A leucine on a helix of the target, an MmcQ/YjbR family DNA-binding protein, lay at the centre of the site addressed by a 120-residue nanobody. All structures and effects described here came from computational prediction, and none was measured.

Target sequence: MNRDDFEKFVIQNYDASFDYPWKKSPRNEVFRHKDSKKWFALVMNVQKKWLGSDEDGMVDVVNLKCDKELVGSLQKEHGIFKAYHMNKENWVTVDLDGGVSDEKLKSLVRMSYDLTSGK

Starting nanobody: QVQLVESGGGLVQAGGSLRLSCAASGFTSRPYIMGWYRQAPGKQRELVAAIIGDVLAVYADFVEGRFTISRGNAKNTVYLQMNSLSVEDTAVYYCATDSGRGGFDSYYYWGQGTQVTVSS

The two are predicted to dock like this:
């Protein structure tokens, strides 16, 4: 699922909005619960080298909140990494072009949305 | 009333296999995360395996491909197939689920546990 498909999926399936809160990083896209404004997903464009690749170039990734006890195990899954720019104990980074199936990504989005519901 | 009932534990020789089952009942919504944890005497409880939704299974490092988590057809049951068991796998194994509702401080519901004892 690419970045554009991810945005459509989230907006169509969740009571969510998005915005671009950083002027100096205008492509960083935050997805929020409409009621609380609490964010549950952050889409960024990052260097592939940050994900441990030797390749040049950029890739779209999404940061998602995850269950604290599952973080370590999730990071071993293909295309799922330590959080970039987020608390590493409660977030993971998913490569949107890294071969993570749509079903797995949707499961992670649901987990993040549920973990950030309410206060 | 939410209930988690584990079964399938017992005594097995090293190299052997066991299949654990956990039946979940009393939920108004299906649990989204179901998993297995274990606690050996003198140790802290640790994750063994969890399944998120229907398809995303994750495992602790020590599992090393020996165990498989799955959900039953009705998706209210979770299984743990344990192969190539060793003495280090001796522990009480607990089934756990989330509330199915989410929230900031979501509770896990826990079963009573089933003893797995691996003899050399």

Numbering is sequential along each chain and follows no antibody scheme. Initially, binder residues I33, L47, A50 and I52 surrounded that leucine, L70. Below, mutated positions belong to the binder and their contact partners to the target. Each design was built on and compared with the template, the best design up to that point.

The first design changed D to S at position 105, a CDR3 residue with no stable target contact. The model suggested that this enhanced recognition, and the design became the template. Serine made no stable contact either, so the contacts did not explain the gain.

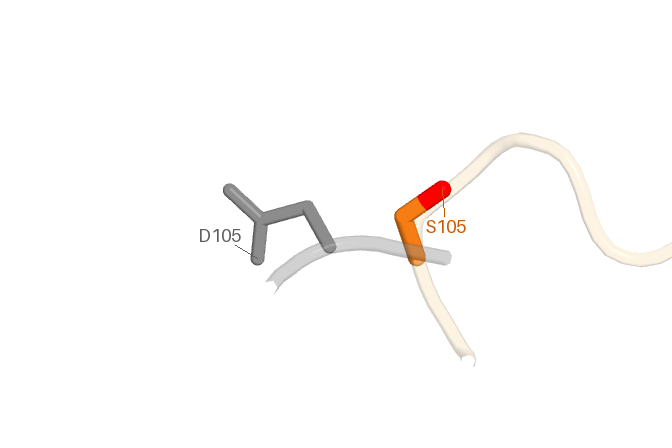
D to S at position 105, with the old side chain gray and the new one orange; target residues, blue in other close-ups, were too distant to draw. Each close-up shows one of several predicted models, with close polar atoms joined by dashes; only those that persist from model to model count as bonds in the text.

F to S at position 104 replaced a CDR3 ring that rested against M111 and L115. The variant was predicted to perform worse than the template. Serine only grazed L115, and new hydrogen bonds from binder G103 and S106 apparently did not make up for the lost hydrophobic packing.

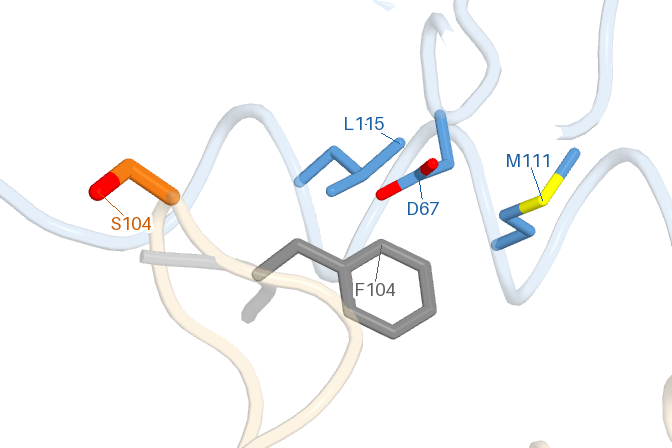
F to S at position 104, with target D67, M111 and L115.

I to T at position 52 altered a CDR2 residue that touched L70, L74 and M111. The mutation was computed to be strongly destabilizing for binding. No reliable pose emerged, probably because the smaller, polar threonine was a poor match for this nonpolar patch.

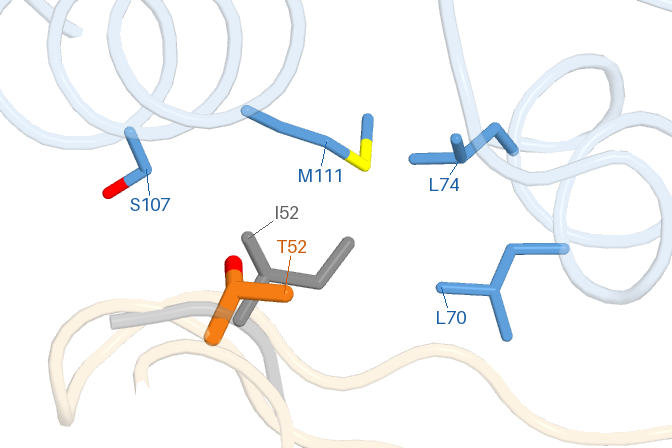
I to T at position 52, laid onto the earlier pose, with target L70, L74, S107 and M111.

A to L at position 50 enlarged a CDR2 side chain that just reached L70. This was predicted to give a far poorer binder than the template. The nanobody could not be placed with confidence, suggesting too little room for leucine.

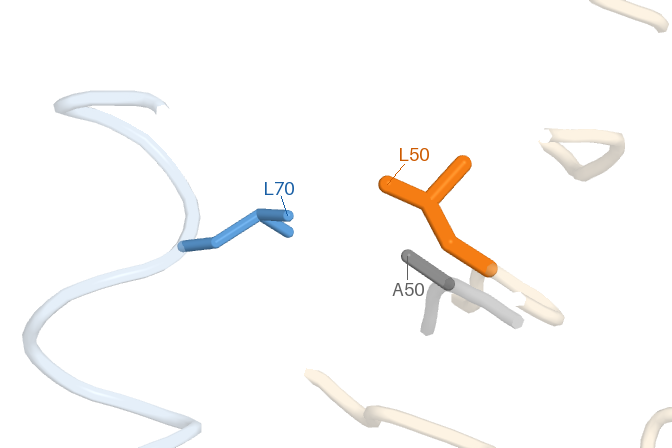
A to L at position 50, with target L70.

The next design combined Y to W at position 32, Y to R at position 59 and G to R at position 102. Y32, in CDR1, had hydrogen-bonded to the S107 backbone and lain against S107, R110 and M111; the Y59 backbone had bonded to S73, and G102 had brushed D114. The combination was modelled as beneficial and became the template. W32 kept the old contacts except M111, R59 kept the backbone bond, and R102 reached Y14 and the N13 backbone. The backbones of binder I52 and G100 also gained hydrogen bonds, but no single mutation could be credited.

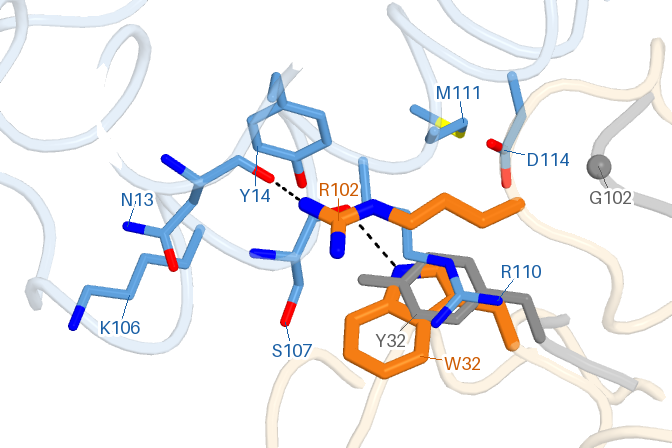
Y to W at position 32 and G to R at position 102, with target residues including N13, Y14, S107 and R110.

A to I at position 50, G to T at position 100 and Y to L at position 108 were made together. A50 had touched L70, the G100 backbone had bonded to R110, and Y108 had hydrogen-bonded to D67. The model suggested that recognition was severely hindered. It gave no dependable pose; crowding at position 50 was plausible, although the other mutations may have contributed.

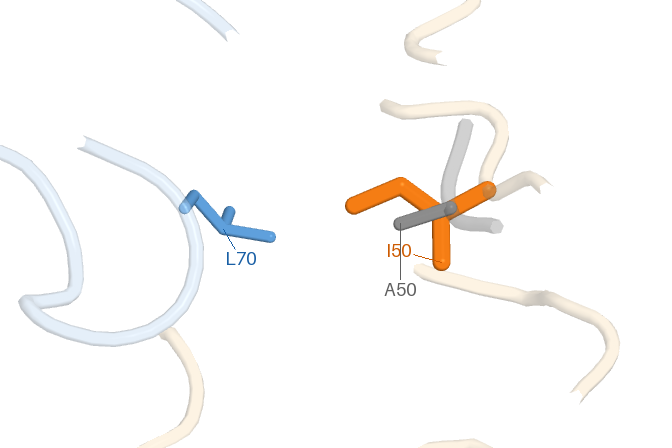
A to I at position 50, with target L70.

W to D at position 32 was paired with G to Q at position 100, replacing the ring against S107 and R110 and the glycine bonded to R110. In the prediction, this variant performed worse than the template. D32 formed a salt bridge with R110 but lay near the like charge of D114, Q100 made no lasting contact, and binder R102 lost N13 and Y14. Repulsion and lost contacts may have outweighed the salt bridge.

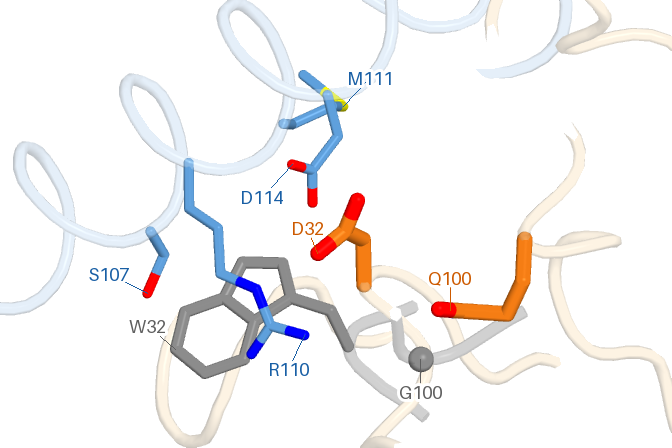
W to D at position 32 and G to Q at position 100, with target S107, R110, M111 and D114.

V to Y at position 58 changed a CDR2 residue seated on S73 and L74. The computed effect on binding was strongly destabilizing. No trustworthy pose was found, perhaps because the aromatic ring was too large to fit against this helix.

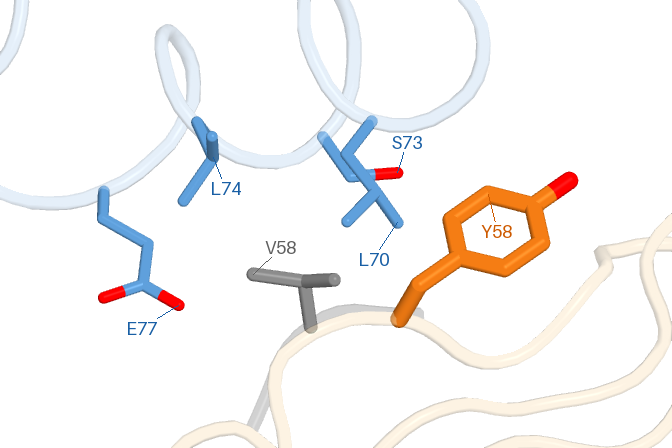
V to Y at position 58, with target L70, S73, L74 and E77.

R to G at position 102 removed the side chain that reached N13 and Y14. Predicted binding was about on par with the template, which was retained. Glycine only skimmed D114, while binder S106 gained a hydrogen bond to D67. The arginine's contacts therefore seemed dispensable.

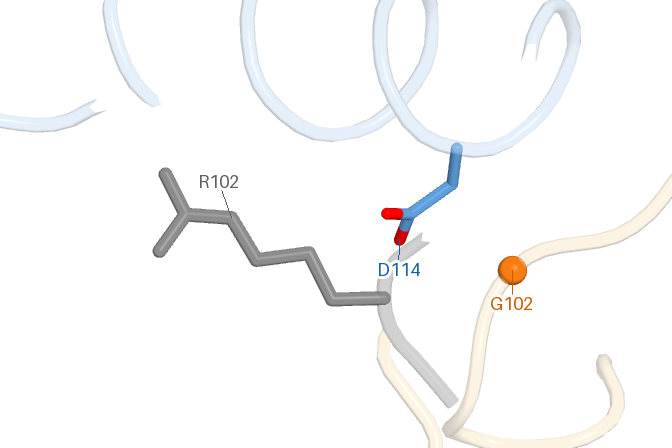
R to G at position 102, with the old binder laid onto the new pose beside target D114.

Another design combined V to I at position 58, R to K at position 101 and R to G at position 102. V58 had touched S73 and L74, R101 had grazed R110 and D114, and R102 had contacted N13 and Y14. The set was modelled as inconsequential and was not carried forward. I58 additionally reached L70 and E77, K101 had no stable partner, and G102 brushed D114. Position 58 apparently tolerated a modest aliphatic enlargement, though the added contacts brought no net gain.

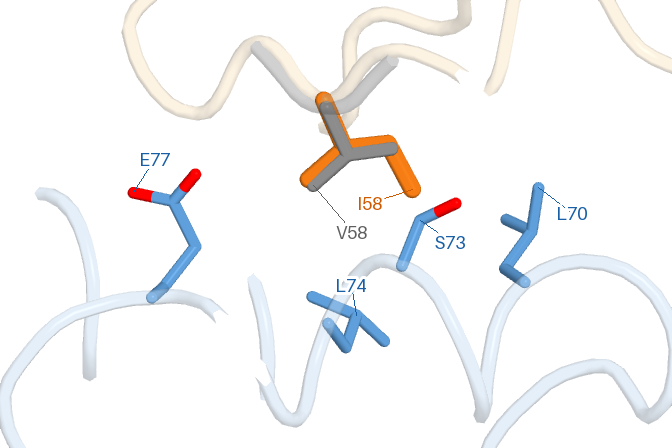
V to I at position 58, with target L70, S73, L74 and E77.

A to Y at position 50 came with G to A at position 103. A50 had rested on L70, and the G103 backbone had bonded to D114 and S117. The model indicated greatly impaired recognition and did not settle on a pose. Bulk at position 50 was again a likely cause, although alanine may also have restricted the CDR3 backbone.

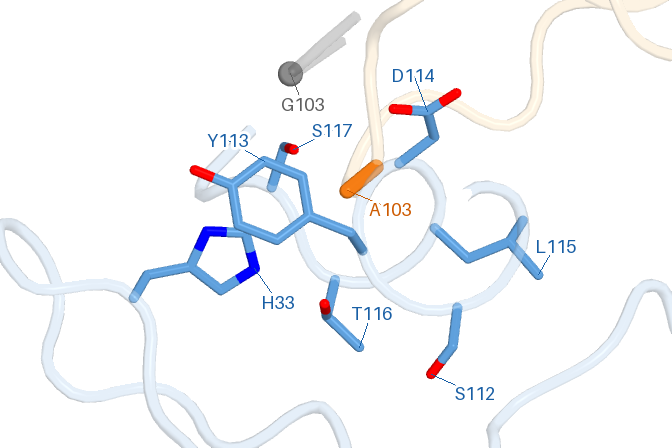
G to A at position 103, laid onto the earlier pose, with target residues including D114, L115 and S117.

W to L at position 32 was combined with R to G at position 102. W32 had contacted S107 and R110, and R102 had contacted N13 and Y14. The variant was predicted to outperform the template and replaced it. L32 lay against R110 and M111, and G102 made only glancing contacts. Binder I33 regained L70, and binder R45 formed a salt bridge with E69. Because the glycine mutation alone had been neutral, leucine was the likelier cause, perhaps fitting the nonpolar parts of R110 and M111 well enough to offset several lost hydrogen bonds.

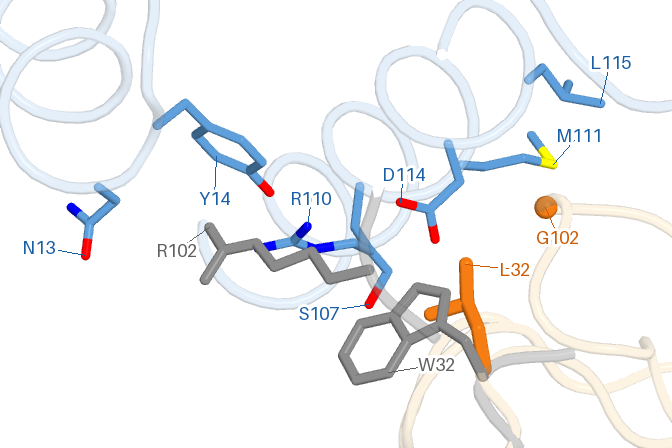
W to L at position 32 and R to G at position 102, with target residues including N13, Y14, R110 and M111.

L to F at position 32 and S to G at position 105 followed. L32 had touched R110 and M111, and in this template S105 hydrogen-bonded to D67 through both backbone and side chain. The pair was computed to destabilize binding. F32 kept the packing and added S107, but G105 lost D67, and binder R45 lost E69. The missing polar contacts may explain the decline, though the mutations were not separated.

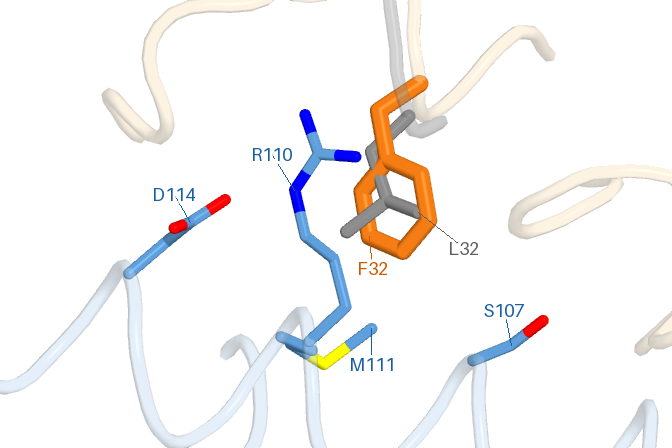
L to F at position 32, with target S107, R110, M111 and D114.

A to I at position 50 was then made alone, where alanine lightly touched L70. The design was expected to be a much poorer binder than the template. I50 packed against L70, but binder I33 and L47 lost their contacts with it, and the salt bridge from R45 disappeared. The larger side chain seemed to push its neighbours off the target.

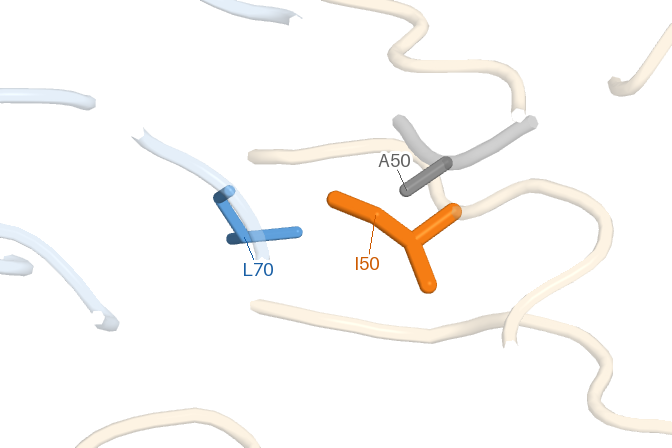
A to I at position 50, with target L70.

V to P at position 55 altered a CDR2 residue lying against E103 and K104. The mutation was modelled as highly detrimental. Proline kept both contacts, but binder I52 lost S107 and binder R59 lost a salt bridge with E77. Proline's constrained backbone may have distorted the loop.

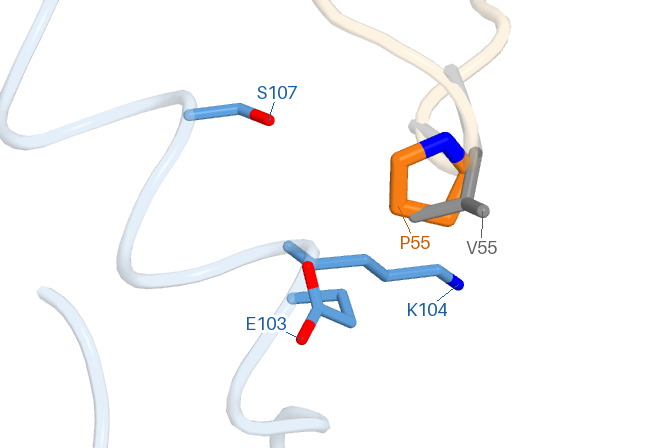
V to P at position 55, with target E103, K104 and S107.

L to R at position 56 was paired with S to A at position 105. L56 had nestled among L74, K104 and L108, and S105 had bonded to D67. The model suggested a large loss of recognition and offered no reliable pose. A positive charge probably suited neither the leucines nor K104, and alanine lacked the serine hydroxyl, but their separate effects were unresolved.

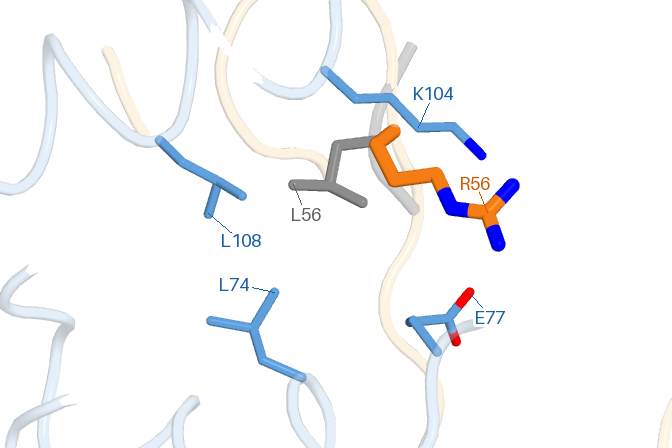
L to R at position 56, laid onto the earlier pose, with target L74, E77, K104 and L108.

The best design overall carried Y to L at position 32, Y to R at position 59 and D to S at position 105, with position 102 back at glycine. Its interface was modelled with confidence, and its predicted binding was far better than that of the start.

Final nanobody: QVQLVESGGGLVQAGGSLRLSCAASGFTSRPLIMGWYRQAPGKQRELVAAIIGDVLAVRADFVEGRFTISRGNAKNTVYLQMNSLSVEDTAVYYCATDSGRGGFSSYYYWGQGTQVTVSS

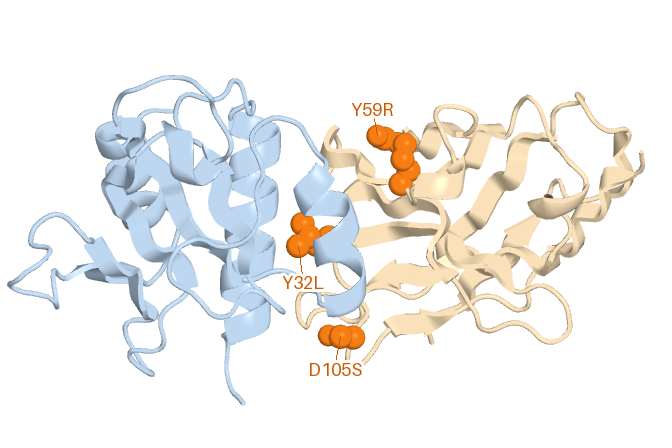
The final complex, with the target pale blue, the binder pale orange and the side chains that differ from the start as orange spheres.

Overall, the predictions favored aliphatic packing on target L70, L74, L108 and M111, supplied by binder L32, I33, L47, I52, L56 and V58, with aromatic F104 alongside and a small alanine at position 50. Around this core, the preferred design placed binder S105 against target D67, Y37 and R45 against E69, D61 against K76, and R59 against E77, although most of these pairs were not tested individually. The predictions disfavored bulk at position 50, tyrosine at 58, proline at 55 and small polar residues at 52 or 104. Less directly, the combined mutations argued against aspartate at 32, arginine at 56 and removal of the hydroxyl at 105.